User: What chemical problem does this nuclear transport factor 2 family protein from Oscillospiraceae pose for a nanobody?

Target: MHDILLAREKQFFVRVYTSDRSWLETVLHRDFLECGSSGRLFGREDTIQSLLALTGDRDITIYNYRCSALGPGCWLVNYMTGMGEDWYYRTSIWVGQAAPQLRFHQASRLVKRGMPTTY

Starting nanobody: EVQLAESGGGLVEPGGSLRLSCAASGRGFRRYIMGWGRQAPGKQRELVATINSAGKATYVDSVKGRFTISRDNAKNTVYLQMNSLKPEDTAVYYCNAGLLEGYILSPVSWGQGTQVTVSS

Advisor: The site combines aromatic and aliphatic side chains with charged ones, so a binder must cover greasy surface while satisfying polar groups. The nanobody meets it mainly with CDR3, with CDR2 alongside. Numbering is sequential along each chain, not by an antibody scheme. All structures and outcomes here are computed, with no assay behind them.

User: Say the binder carries L100E in CDR3. Gain, loss, or no real change?

Advisor: A predicted gain. Leucine packs on target Ile60. Glutamate keeps the backbone hydrogen bond to target Ser37, packs on Tyr88 and forms salt bridges with Arg58 and Arg90, whose charges probably favor an acid. This becomes the best design so far.

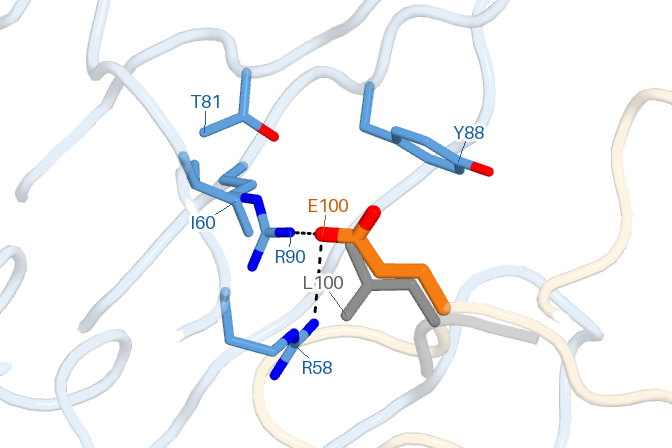
L100E near target Arg58, Tyr88 and Arg90, with the old side chain gray, the new one orange and target residues blue. Here and below, any dashes link polar atoms that lie close in one sampled model; some don't hold up in repeat predictions, and the text doesn't count them.

User: Quick check on T58V in CDR2: gain, loss, or wash?

Advisor: A predicted loss. Threonine hydrogen-bonds to target Thr55 and packs against it and Gly56. Valine, similar in shape but without a hydroxyl, only grazes Gly56, and binder Thr50 also loses its bond to Thr55.

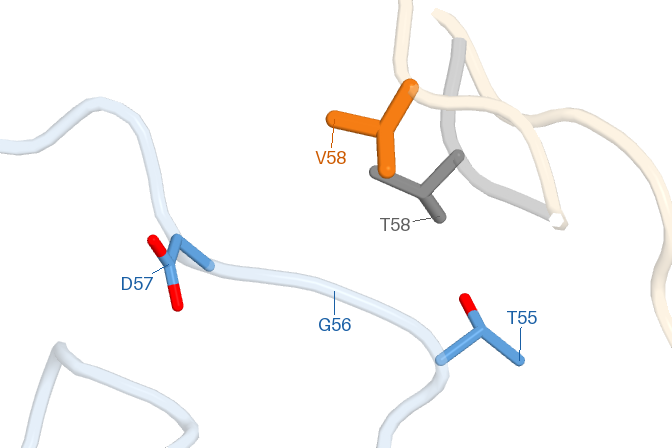
T58V beside target Thr55, Gly56 and Asp57.

User: What's the verdict on T58K?

Advisor: Unfavorable, with weaker binding predicted. Lysine reaches the backbone of target Asp57, but binder positions 50, 58 and 60 all lose hold of target Thr55. One new bond apparently cannot replace that cluster.

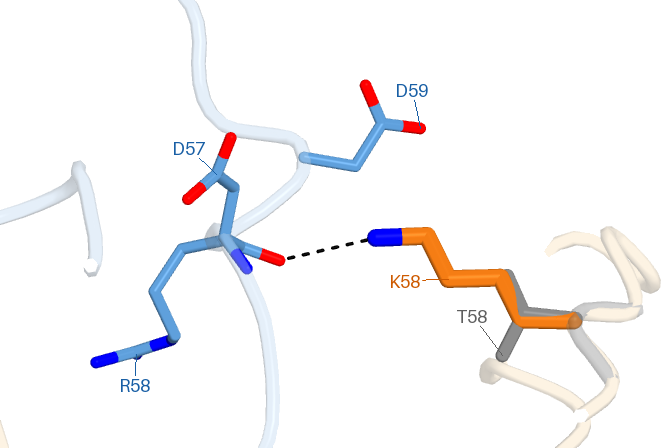
T58K near target Asp57, Arg58 and Asp59, with the old binder laid onto the new pose.

User: Are G102W and S106V together likely to harm binding?

Advisor: Yes, severely: the model cannot place the binder reliably. Binder Gly102 normally bonds through its backbone to target Arg58 and Arg90, while Ser106 bonds to Arg40. Tryptophan may not fit, and valine lacks the hydroxyl, so either could be responsible.

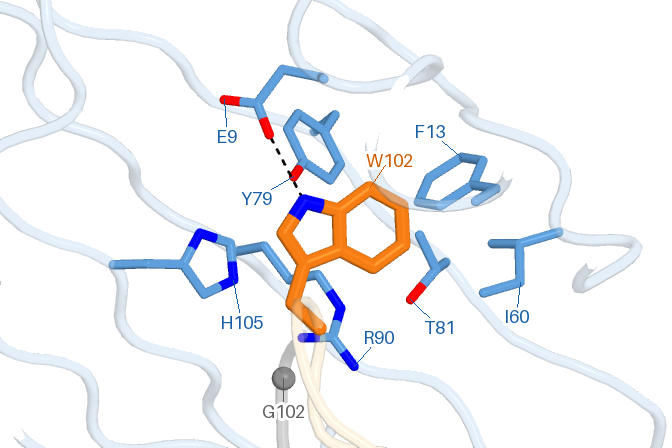
G102W among target Phe13, Ile60, Arg90 and His105.

User: Does S53Y with L105P disrupt association?

Advisor: Yes, the predicted loss is large, leaving no dependable pose. Binder Ser53 in CDR2 has no steady contact, whereas Leu105 packs on target Leu54 and Arg58 and makes a backbone hydrogen bond to Ser50. Proline could distort CDR3, though the tyrosine may also contribute.

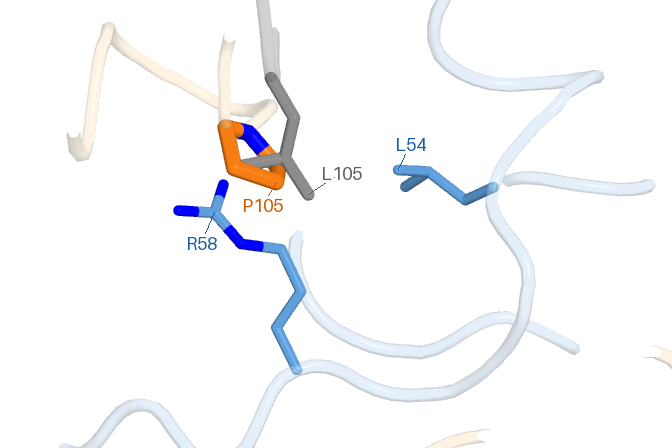
L105P beside target Leu54 and Arg58.

User: Does K56R with S106G outperform the best design so far?

Advisor: No, it is predicted to underperform. Arginine keeps lysine's salt bridge to target Asp59 and adds packing on Met83. Glycine gives up serine's contacts with target Arg40 and Phe42, and CDR2's hold on Thr55 loosens. The mutations' effects cannot be separated here.

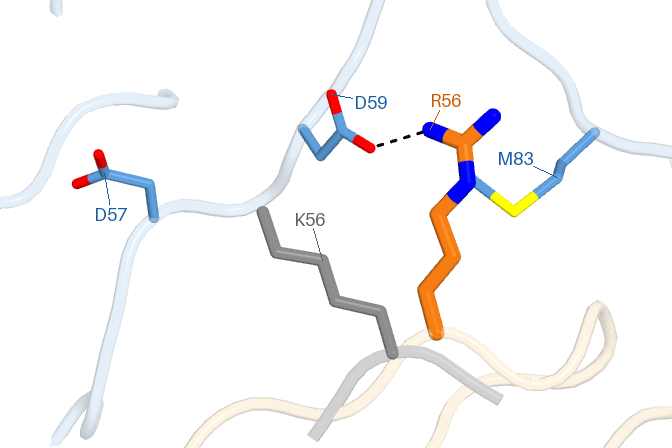
K56R near target Asp57, Asp59 and Met83.

User: Suppose we make Y103Q. Gain, loss, or no change?

Advisor: A large predicted loss, with no trustworthy pose. Binder Tyr103 fills a pocket lined by target Phe12, Phe13, Phe32, Leu102 and His105, and hydrogen-bonds to Glu9, Ser92 and His105. Glutamine is probably too polar for that lining.

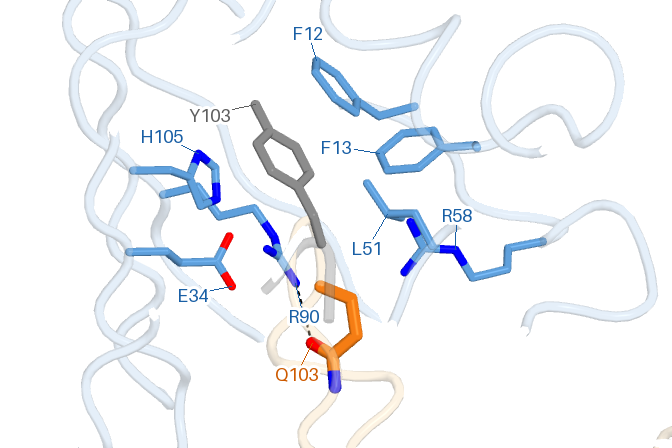
Y103Q among target Phe12, Phe13, Glu34 and His105.

User: And P107D: gain, loss, or wash?

Advisor: A predicted wash. Proline and aspartate both only brush target Arg40, so the acid gains no salt bridge. Binder Thr50 and Ser106 each lose a hydrogen bond without evident cost. Pro107 stays.

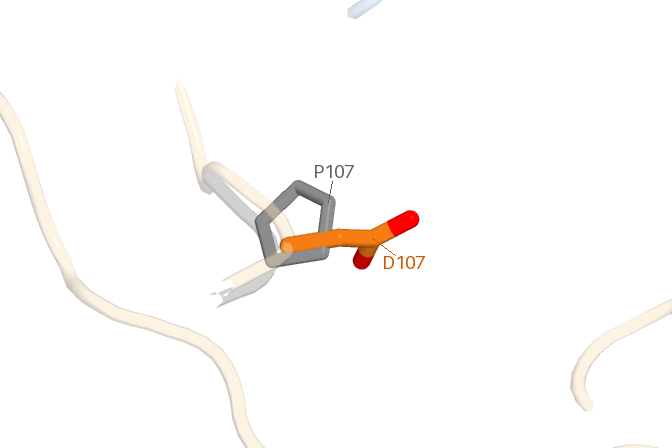
P107D, with no target residue close enough to draw.

User: What's the verdict on G102F?

Advisor: Strongly unfavorable in the prediction, with no reliable placement. Glycine lets the binder's backbone approach target Arg58 and Arg90. A ring probably crowds that spot or alters the turn, which would also fit the tryptophan candidate.

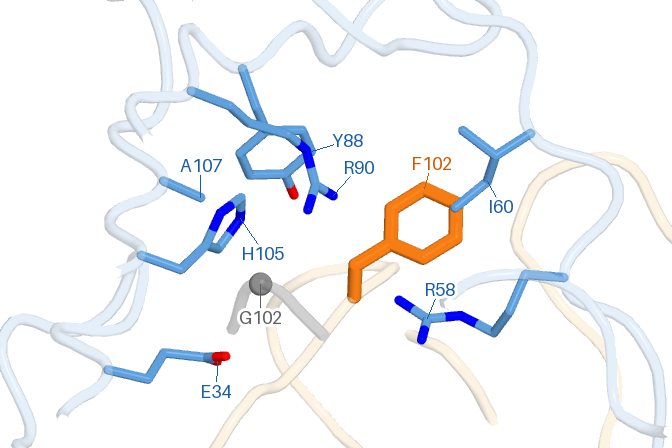
G102F laid onto the earlier design's pose, near target Arg58, Arg90 and His105.

User: Is Y103N likely to be harmful?

Advisor: Yes, a large loss is predicted, and the pose is uncertain. Short, polar asparagine seems a poor replacement for tyrosine's packing against target Phe12, Phe13 and Leu102.

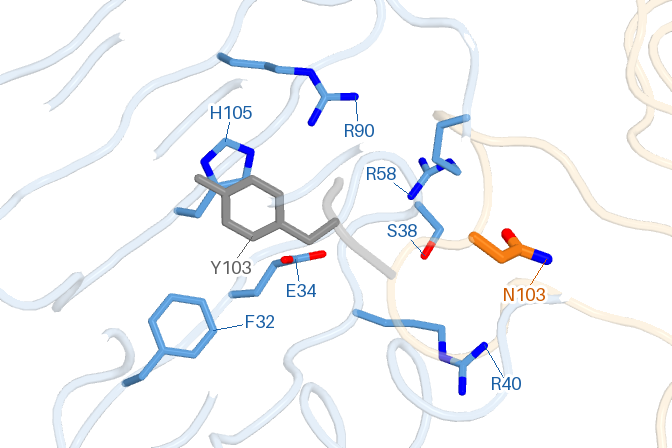
Y103N laid onto the earlier design's pose, near target Phe32, Glu34 and His105.

User: Does R31Q with T58S disrupt association?

Advisor: Yes, it is predicted to weaken. In CDR1, glutamine removes a like-charge pairing with target Arg109, but also arginine's packing there. Serine keeps the hydrogen bond to target Thr55 yet loses threonine's packing on Thr55 and Gly56. Either packing loss might matter.

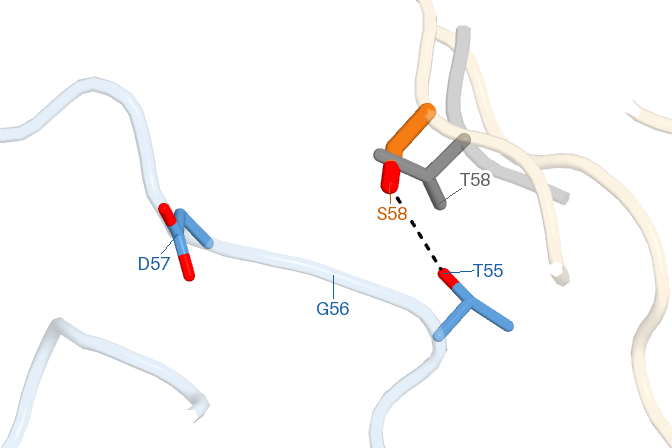
T58S beside target Thr55, Gly56 and Asp57.

User: Does I104K outperform the best design so far?

Advisor: No, they are predicted to perform alike. Isoleucine packs on target Glu34, Phe42, Thr47 and Ser50. Lysine retains only Phe42 and Ser50, perhaps enough for its hydrocarbon stem to stand in. Ile104 stays.

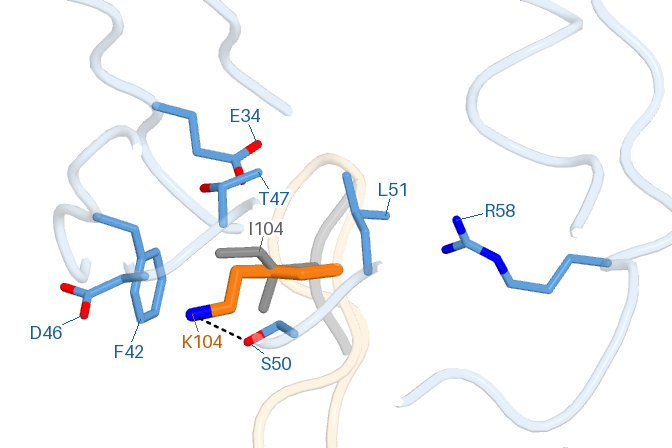
I104K near target Glu34, Phe42, Thr47 and Ser50.

User: Say we try Y103R. Gain, loss, or no change?

Advisor: A large predicted loss, without a credible pose. Although target Glu9 offers an opposite charge, burying arginine where tyrosine meets Phe12 and Leu102 is probably too costly.

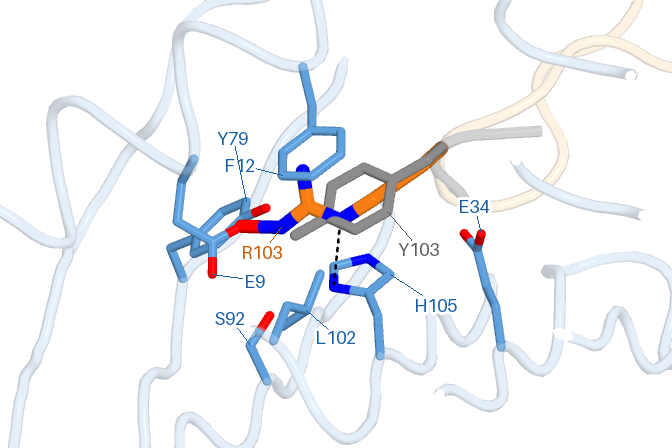
Y103R among target Glu9, Phe12, Leu102 and His105.

User: Quick check on Y103M: gain, loss, or wash?

Advisor: A predicted gain. Methionine gives up tyrosine's side-chain hydrogen bonds but still packs on target Phe12, Leu102 and His105 and keeps the backbone bonds to Glu34 and Arg58. Set against glutamine, asparagine and arginine, this suggests the pocket chiefly needs hydrophobic filling. Met103 joins Glu100 in the best design so far.

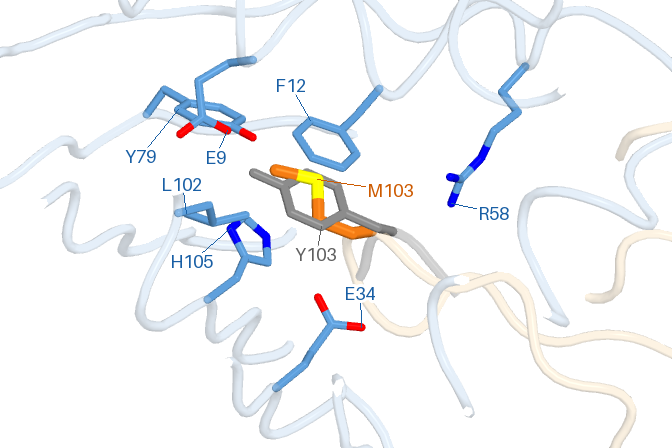
Y103M among target Glu9, Phe12, Leu102 and His105.

User: What's the verdict on S106G alone?

Advisor: Far weaker predicted binding, with no settled pose. Removing serine's side chain sacrifices a hydrogen bond to target Arg40 and packing on Phe42, and may loosen CDR3. The contacts don't explain why the earlier candidate pairing it with K56R suffers less.

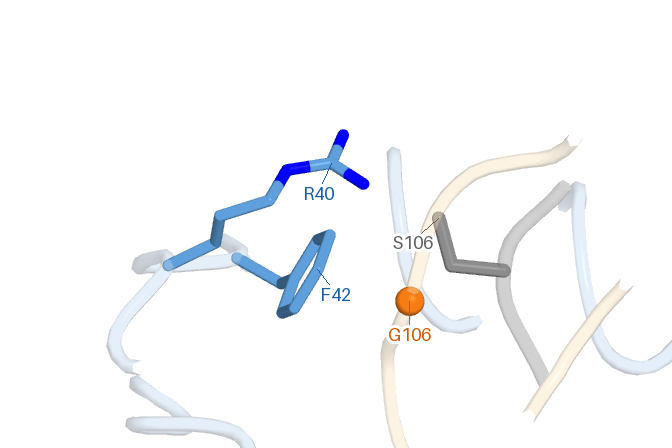
S106G laid onto the earlier design's pose, beside target Arg40 and Phe42.

User: Is N52Y in CDR2 likely to be harmful?

Advisor: No, it is predicted to help. Asparagine hardly reaches target Asp59 and Met83, while tyrosine packs on Arg58 and Asp59, plausibly filling a gap. Binder Lys56 also gains a hydrogen bond to the backbone of target Arg58. Tyr52 is carried forward.

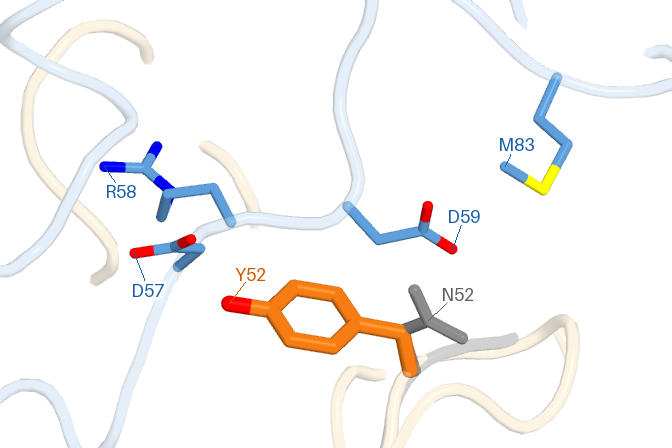
N52Y near target Arg58, Asp59 and Met83.

User: Does G98Q with L99V disrupt association?

Advisor: No, the prediction favors it, and both mutations are kept. Neither CDR3 position has a steady contact beforehand, and afterward only Val99 skims target Arg40. Binder Ile104 gains packing on target Leu51 but loses other contacts. The loop may be better shaped, though the contacts neither explain the gain nor single out one mutation.

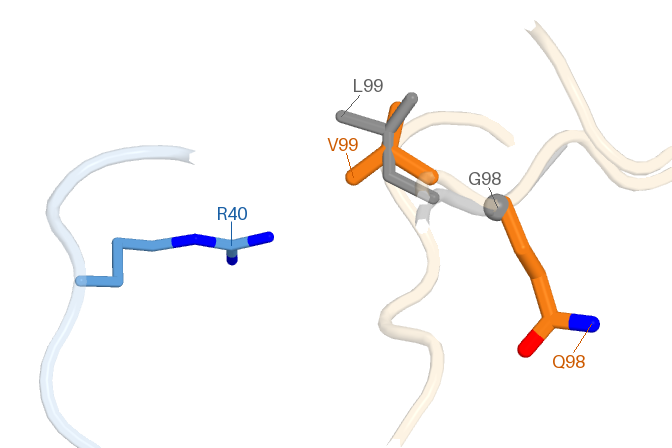
G98Q and L99V, with target Arg40.

User: Does E101Y with G102L outperform the best design so far?

Advisor: No, it is predicted to fall far short, with no convincing pose. Binder Glu101 forms a salt bridge with target Arg40 and hydrogen bonds to Ser37 and Ser38. Tyrosine removes that charge while leucine adds bulk at Gly102, and either could suffice.

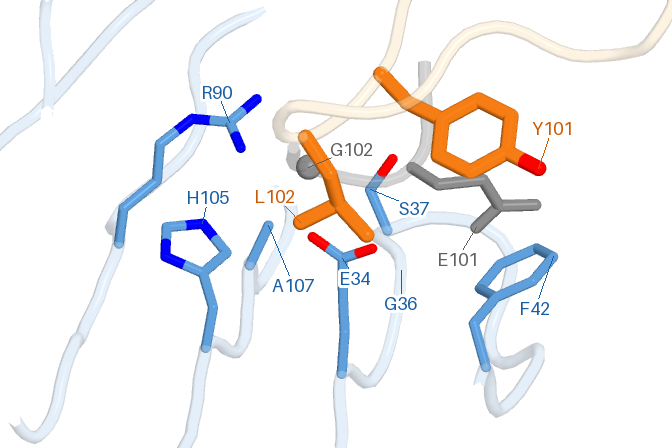
E101Y and G102L near target Ser37, Phe42, Arg90 and His105.

User: Say we combine M103F and S106R. Gain, loss, or no change?

Advisor: No real predicted change, so neither is kept. Phenylalanine matches methionine's packing on target Phe12, Phe13, Leu102 and His105. Arginine keeps contact with target Phe42 and trades serine's hydrogen bond to Arg40 for packing against that like charge. Opposing effects could be cancelling.

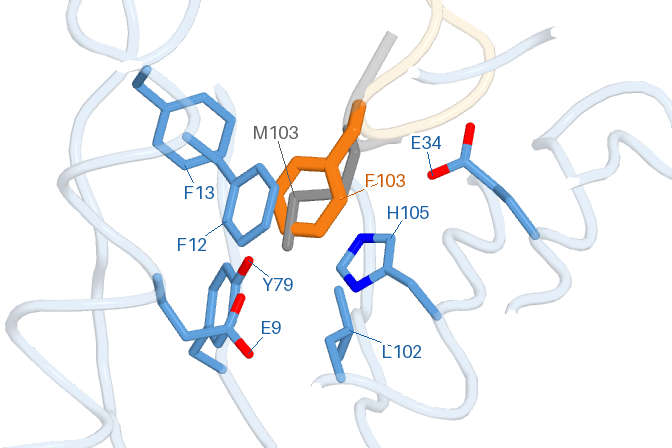
M103F among target Phe12, Phe13, Leu102 and His105.

User: Which design comes out best overall?

Advisor: The one carrying N52Y, G98Q, L99V, L100E and Y103M. It is predicted to bind far better than the start, with a confidently modelled interface.

Final nanobody: EVQLAESGGGLVEPGGSLRLSCAASGRGFRRYIMGWGRQAPGKQRELVATIYSAGKATYVDSVKGRFTISRDNAKNTVYLQMNSLKPEDTAVYYCNAQVEEGMILSPVSWGQGTQVTVSS

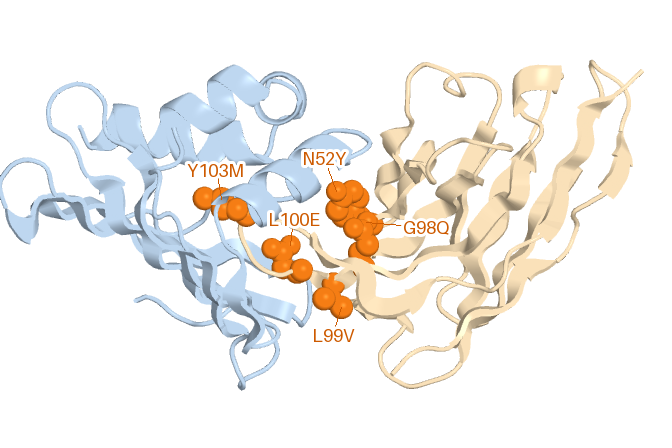
The whole final complex, with the target pale blue, the binder pale orange and side chains that differ from the start as orange spheres.

User: So what does this target want from a binder?

Advisor: The predictions favor a CDR3 with acids at 100 and 101, facing target Arg58, Arg90 and Arg40, followed by glycine at 102. Binder position 103 wants a hydrophobic side chain against target Phe12, Phe13 and Leu102, with methionine preferred to tyrosine. Ile104 and Leu105 cover the neighboring surface, although 104 tolerates lysine, and serine suits 106, beside target Arg40 and Phe42. Gln98 and Val99 are favored as a pair.

In CDR2, the predictions favor tyrosine at 52 against target Arg58 and Asp59, and threonine at 58, which both bonds to and packs on target Thr55. They argue against bulk at binder position 102, polar amides or arginine at 103, glycine at 106, and mutations that loosen the hold on target Thr55.